Q: How does a small helical binder cover a patch where oily side chains lie among positive and negative charges? That is the problem posed by this site on an S1 RNA-binding domain-containing protein from Actinomycetes.

The target sequence is: MTESVSQRELAFLRTLRRGQVITGTVTEIAGFGVTFVDIGGFTAMINIPELSWRPISHPSDVVSVDQQITAEVLDVDIERRRVPLSLKALQDDPLVELQQRIGRTVTGPVTKAVPFGVFVRVEDDEHGFEGLLHNSEPGERTAEIGDVLTVKIAQVDVTRRRIGLTLAR

The starting 64-residue minibinder is: MDELILSEDESFDETLAKIYEFLIETGDKDKAREYADKFEEQSYKWTAEENRYFGYFIDLIDSL

Here is the predicted structure of the unmutated complex.
């Protein structure tokens, strides 16, 4: 790193502010899951929780290298030369919309079995939301991963990111 | 069964089941929570899905 490069980067960082909406190009998805973004004078990053309101397994579920993106600046850390960005800050939280559907019946596959119940995908997307069908539910029977169940959305806790289900039939 | 031994050699699912079984057999939610907190020291190696499922488990313990 030359002095002139470090000085140009520092000058650029001083132009940024928390809450700023900025565009950039994804340059790398690192092996530890951080997405690097060139924002026109500095390489910023997006941590996995800031990529999507929805559960994702890997950043490639929602972004690709060379993709242009628009994000909100979460912070400008001049000392550490870090600029965390958020894609989801510019999106409405879909779990809030799901609260409007409490009481509705959905059909979906069991995606995980745990000792206290099963998780069921409640959206028609392989990365869609999952809810918990607790094993204390009346009429509950042992379900296996891949079984298709008809469930009712019973509770949605947006803060905790929790979806509670009951059996519909 | 008042003492539970947690091992880093056991999978997420195996450990979760051990703590849940302890909770059900003893009814000791405070101790189950202590075991869960100790298990959470391994969270650096969990998948995003495992972290989510663990969160539901903590909520279950706390609700009792």

A: It has to bury the nonpolar surface while leaving the charges with partners or water. The starting design, our first baseline, meets the site with helices 1 and 3. All structures and outcomes here are computed predictions, not experimental measurements.

Q: What does A17S/L23F/F39L/I58V do?

A: This variant ranks worse. Binder Ser17, on helix 1, only grazes target Pro115, as alanine does, and the other swapped positions make no lasting contact. Binder Leu16 loses its packing against target Val114, but the contacts don't identify a responsible swap.

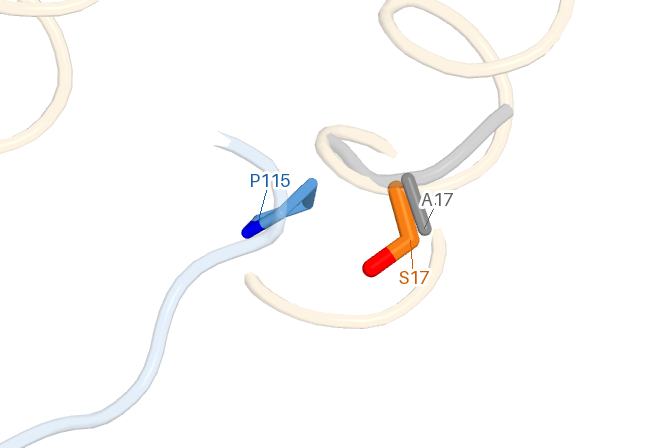
A17S beside target Pro115, with the old side chain gray, the new one orange and the target blue. Each close-up shows one of several predicted models, with close polar atoms joined by dashes; the text counts only contacts that most of the models share.

Q: And A17W/Y53F/D59Q?

A: It is expected to reduce affinity sharply, and no reliable bound arrangement emerges. In the baseline's helix 3, Tyr53 hydrogen-bonds to target Glu130, and Asp59 forms salt bridges with target Arg160 and Arg162. Losing the hydroxyl, losing the charge or adding a bulky tryptophan could each contribute.

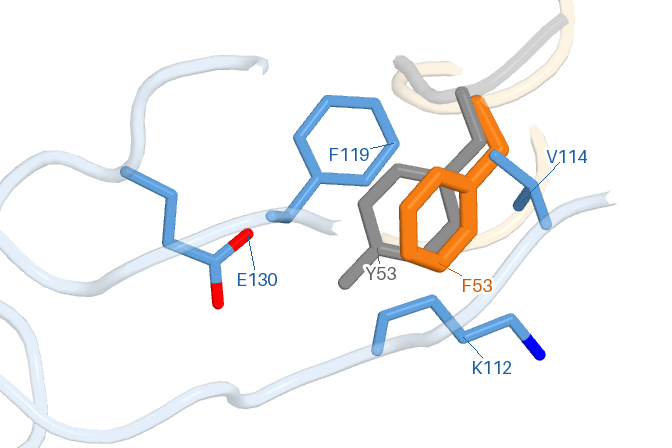
Y53F, overlaid on the baseline's pose, with target Lys112, Val114, Phe119 and Glu130.

Q: How does E21N/L60F fare?

A: It is predicted to be neutral, so the baseline stays. The binder's Phe60 lies against target Phe116 and His134, the same partners leucine has, while binder position 21 has no stable contact either way.

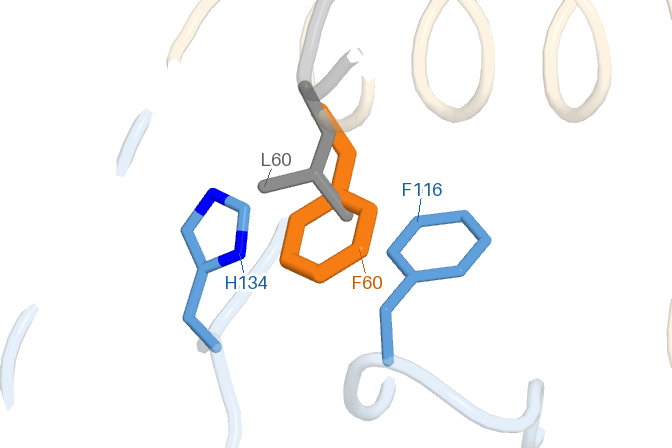
L60F with target Phe116 and His134.

Q: What about A48Y/L60F/L64Q?

A: It ranks better and becomes the baseline. Where binder Ala48 only brushes target Ile56, the larger tyrosine packs against target Ile48 and Pro49. Binder Phe60 rests on target Phe116, binder Gln64 has no steady partner, and binder Leu16 loses target Val114. The new nonpolar contact at Tyr48 is a plausible cause, though that swap isn't isolated.

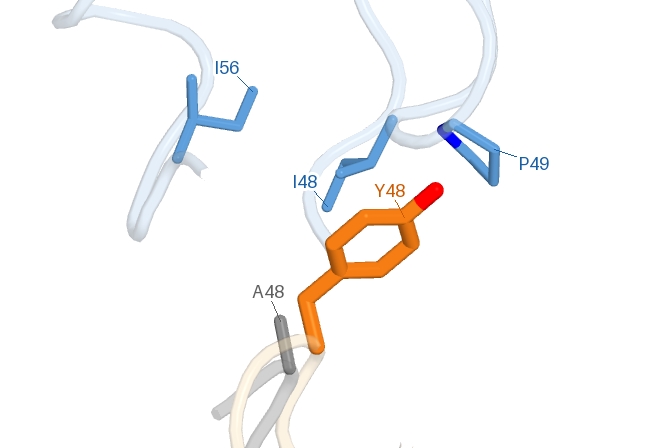
A48Y with target Ile48, Pro49 and Ile56.

Q: What happens with E49D/Y53F/Y56L?

A: The prediction is strongly deleterious, with no dependable placement of the binder. The baseline's Tyr56 nestles among target Phe116, Phe119, Leu132 and Arg162 and hydrogen-bonds to the backbone of target Ile163, a bond leucine's side chain cannot make. The binder also gives up the Tyr53 hydroxyl and shortens Glu49, which bonds to target Ser57.

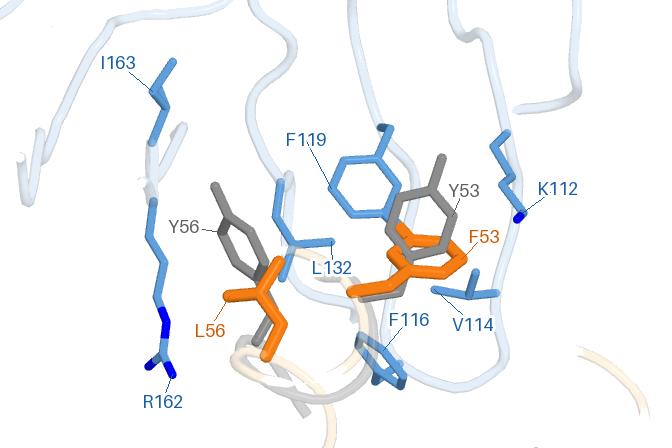
Y56L and Y53F with target Lys112, Phe116, Phe119, Leu132, Arg162 and Ile163.

Q: And A17E/K38E/F39M/E49K?

A: This variant is expected to enhance affinity, and all four swaps carry forward. Binder position 49 trades a hydrogen bond to target Ser57 for a salt bridge from lysine to target Glu130. Binder Glu17 now packs against target Pro115, while binder positions 38 and 39 stay out of contact. Charge pairing and added packing may both help.

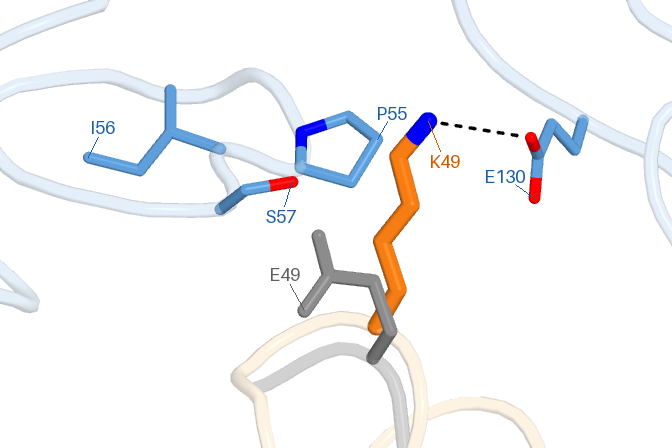
E49K with target Pro55, Ile56, Ser57 and Glu130.

Q: Where does F57L/D59S land?

A: It ranks far worse, leaving no trustworthy complex. In the baseline, binder Phe57 leans on target Phe116, and binder Asp59 pairs with target Arg160 and Arg162. Leucine lacks the ring and serine the charge, so either loss could matter.

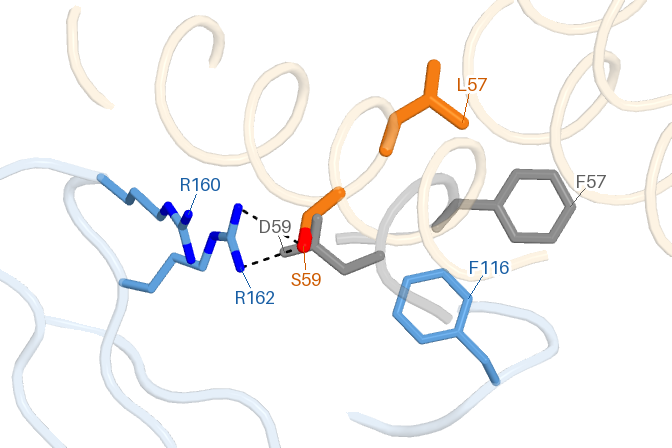
D59S and F57L with target Phe116, Arg160 and Arg162.

Q: What does L16P/Y53R do?

A: A large drop in affinity is predicted. Binder Arg53 forms a salt bridge with target Glu130, but also brings positive charge close to target Lys112. Binder Pro16 loses leucine's contacts with target Pro115 and Phe116, and binder Tyr20 loses a hydrogen bond to the Pro115 backbone. Repulsion and a proline-distorted helix 1 are both possible causes.

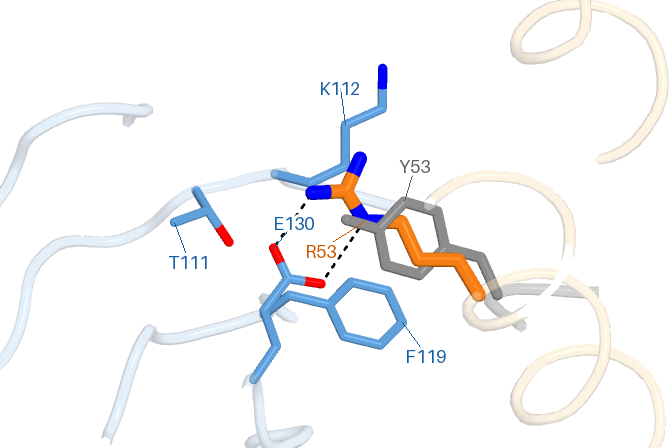
Y53R with target Thr111, Lys112, Phe119 and Glu130.

Q: How about Y53V/Y56Q?

A: It ranks far worse. The new side chains keep most of the tyrosines' packing partners, but the hydrogen bonds to target Glu130 and the Ile163 backbone disappear, and binder Phe60 loses target His134. Touching the same residues seems a poor substitute for a broad ring tipped with a hydroxyl.

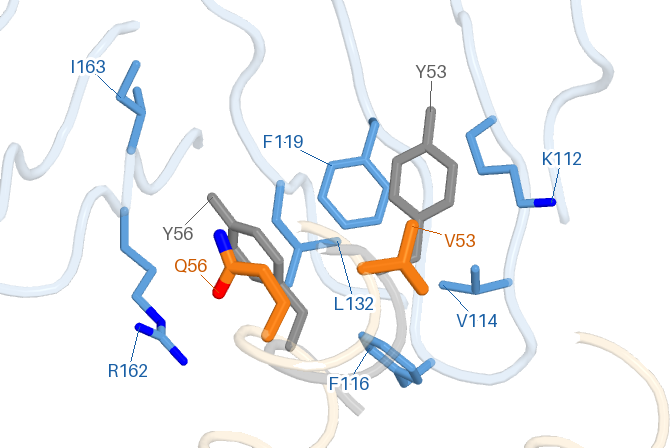
Y56Q and Y53V with target Lys112, Phe116, Phe119, Leu132, Arg162 and Ile163.

Q: And Y20F/G55E/F60N?

A: That combination is predicted to be highly deleterious. Binder Phe20 keeps its packing but cannot make tyrosine's hydrogen bonds to target Asn135 and the Pro115 backbone. At binder position 55, a salt bridge to target Arg162 replaces glycine's backbone hydrogen bond. Binder Asn60 hydrogen-bonds to target His134 instead of packing there. The new polar contacts apparently don't repay the losses.

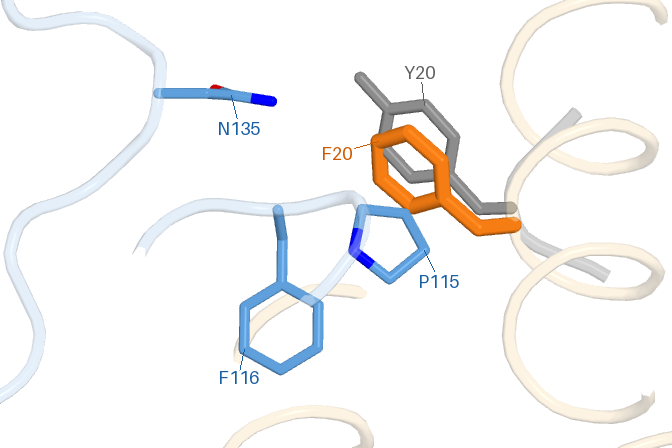
Y20F with target Pro115, Phe116 and Asn135.

Q: What comes of Y48K/S63A?

A: Affinity is expected to fall. Binder Tyr48 packs against target Ile48, whereas lysine only skims target Ile48 and Ile56. Binder position 63 has no stable contact, so the likelier cause is a flexible, charged side chain fitting this nonpolar surface poorly.

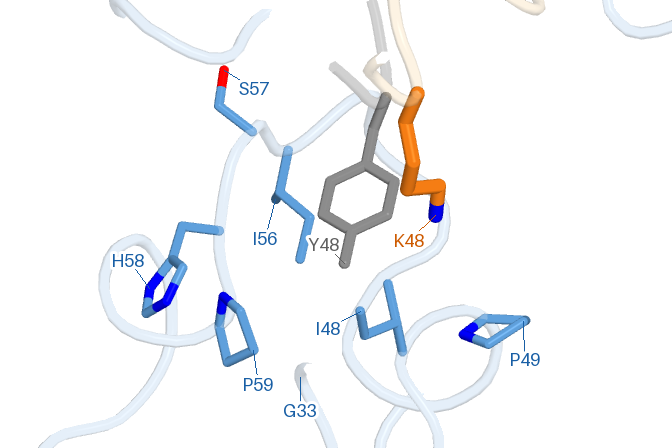
Y48K with target Ile48, Pro49, Ile56 and Ser57.

Q: What about D13E/Y20V/Y53F/F60L?

A: It ranks far worse, and the binder's position becomes uncertain. The swaps remove the binder's Tyr20 and Phe60 rings from around target Phe116, delete the hydroxyl that meets target Glu130, and lengthen the acid paired with target Lys112. Their effects can't be separated.

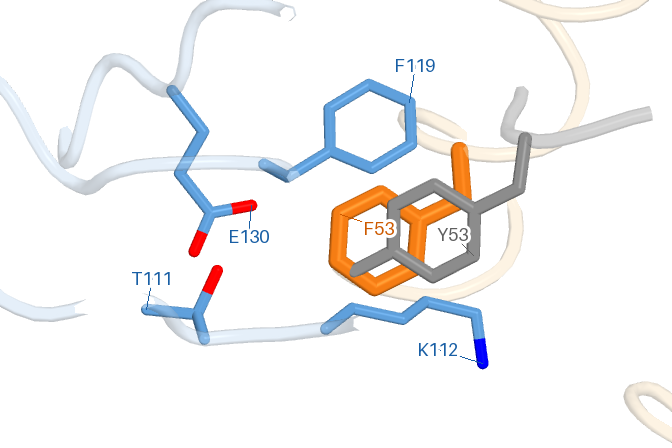
Y53F with target Thr111, Lys112, Phe119 and Glu130.

Q: How does S7N/E17S/F60N compare?

A: It is predicted to be deleterious. Binder Asn60 again exchanges packing against target His134 for a hydrogen bond. Binder Ser17 hardly reaches target Pro115, and binder Tyr20 loses its bond to that proline's backbone; position 7, in a binder loop, has no lasting contact. Thinner packing may explain the decline.

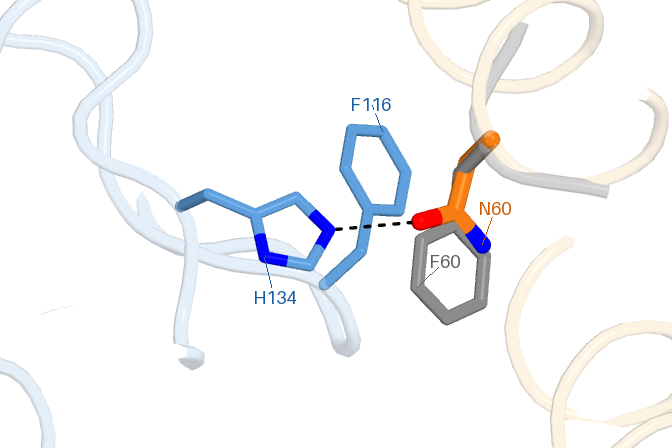
F60N with target Phe116 and His134.

Q: And L4I/D9E/E17A/Y48F?

A: It ranks about level, and the baseline is kept. Binder Phe48 still packs against target Ile48 and also meets target Ser57, suggesting that the ring matters more than the hydroxyl here. Binder Ala17 loosens the contact with target Pro115 at no evident net cost, and binder loop positions 4 and 9 stay unengaged.

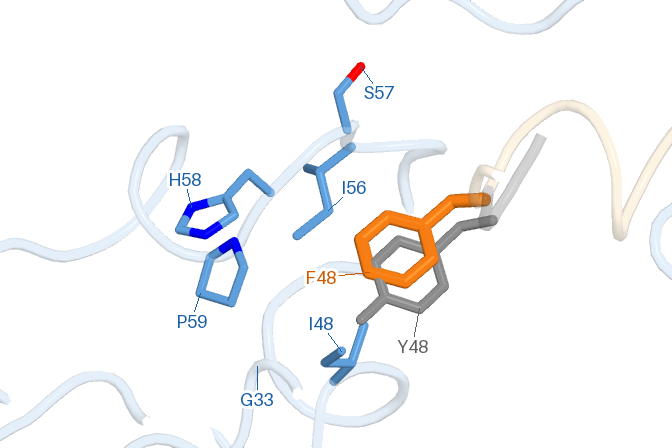
Y48F with target Ile48, Ile56, Ser57 and His58.

Q: What does I5T/R52M do?

A: It is predicted to be beneficial and becomes the baseline. Binder Arg52 only grazes target Pro55, whereas methionine packs against target Glu130. Binder Thr5 makes no steady contact, and binder Leu16 loses target Phe116. With binder Lys49 already pairing with Glu130, a neutral packing residue may suit position 52, although I5T could contribute.

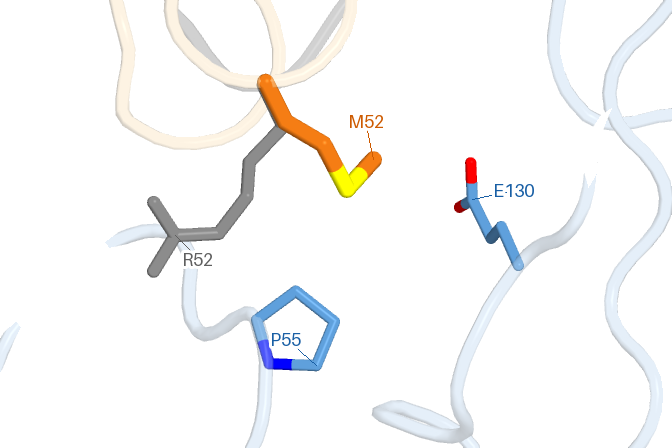
R52M with target Pro55 and Glu130.

Q: How does Y48P/D59V fare?

A: It ranks worse. In this baseline, binder Tyr48 spans target Arg54, Pro55 and Ile56; proline keeps only Ile56 and may strain helix 3. Binder Val59 touches target Arg162 but cannot form aspartate's salt bridges. Binder Met52 gains contact with target Pro55, apparently too little to compensate.

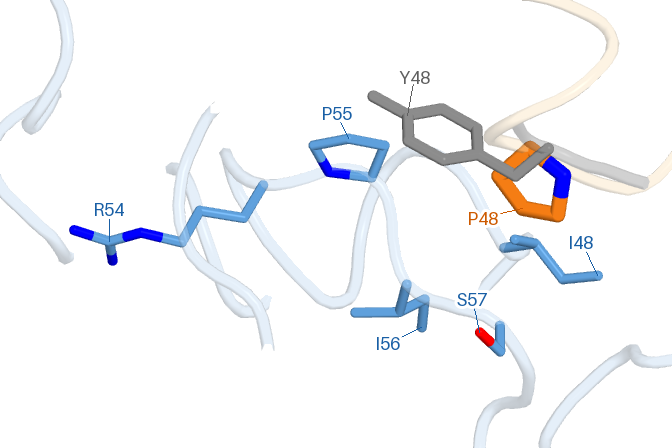
Y48P with target Ile48, Arg54, Pro55, Ile56 and Ser57.

Q: What about D13E/K49Q/D59H?

A: It is expected to reduce affinity greatly. Binder Glu13 preserves the salt bridge to target Lys112, but binder Gln49 loses the one to target Glu130. Binder His59 packs against and hydrogen-bonds to target Arg162 in place of aspartate's salt bridges, and binder Gly55 loses its bond to that arginine. The lost charge pairs probably outweigh new contacts from binder Leu16 and Tyr20 to target Phe116 and Asn135.

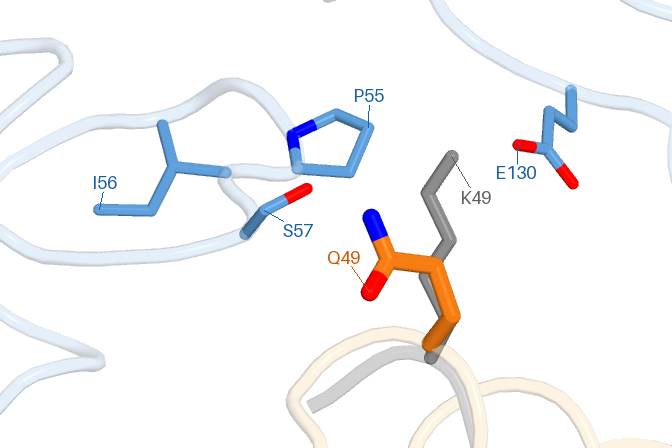
K49Q with target Pro55, Ile56, Ser57 and Glu130.

Q: And K49Q/Y53A/Y56L?

A: This variant ranks far worse, with no credible bound structure. It strips the binder of the charge and hydroxyl facing target Glu130, the rings against target Phe119, and the hydroxyl near target Ile163. Any of these losses could contribute.

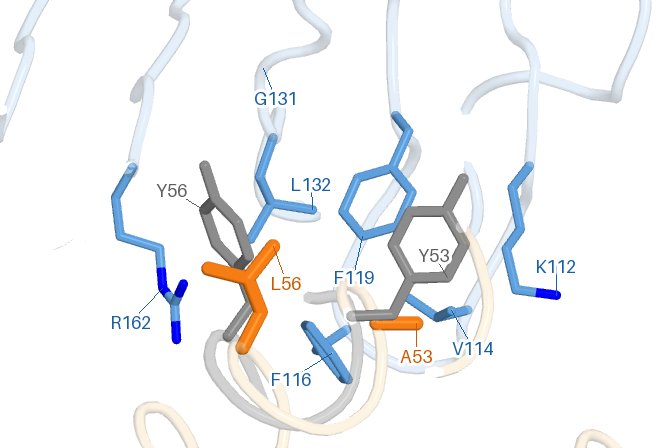
Y56L and Y53A with target Lys112, Phe116, Phe119, Leu132 and Arg162.

Q: Which design comes out best overall?

A: The one combining A48Y/L60F/L64Q, A17E/K38E/F39M/E49K and I5T/R52M. It ranks far better than the start, and its interface is predicted with confidence.

Its sequence is: MDELTLSEDESFDETLEKIYEFLIETGDKDKAREYADEMEEQSYKWTYKENMYFGYFIDFIDSQ

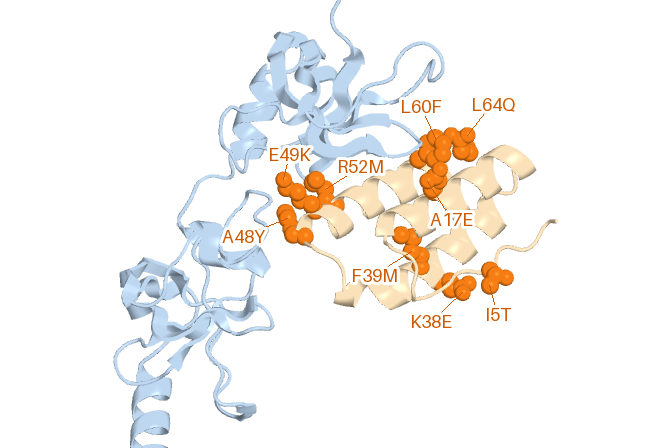
The final complex, with the target pale blue, the binder pale orange and side chains that differ from the start as orange spheres.

Q: So what does this target want from a binder?

A: The predictions favor an aromatic center on helix 3. Binder Tyr53 and Tyr56 cover target Phe119 and its neighbors while hydrogen-bonding to target Glu130 and the Ile163 backbone. Binder Tyr20, Phe57 and a large nonpolar residue at 60, phenylalanine or leucine, surround target Phe116, and binder Leu16 rests on target Pro115.

Around that center they favor complementary charges: binder Asp59 for target Arg160 and Arg162, binder Lys49 for target Glu130, and an acid at binder position 13 for target Lys112. The best design also has an aromatic ring at 48, methionine at 52, and a glycine at 55 whose backbone bonds to target Arg162.

Because the swaps come in groups, preferences at single positions remain inferences. With that limit, the predictions argue against shrinking the central rings, removing their hydroxyls, neutralizing binder Asp59, putting positive charge beside target Lys112, or placing proline in the contacting helices.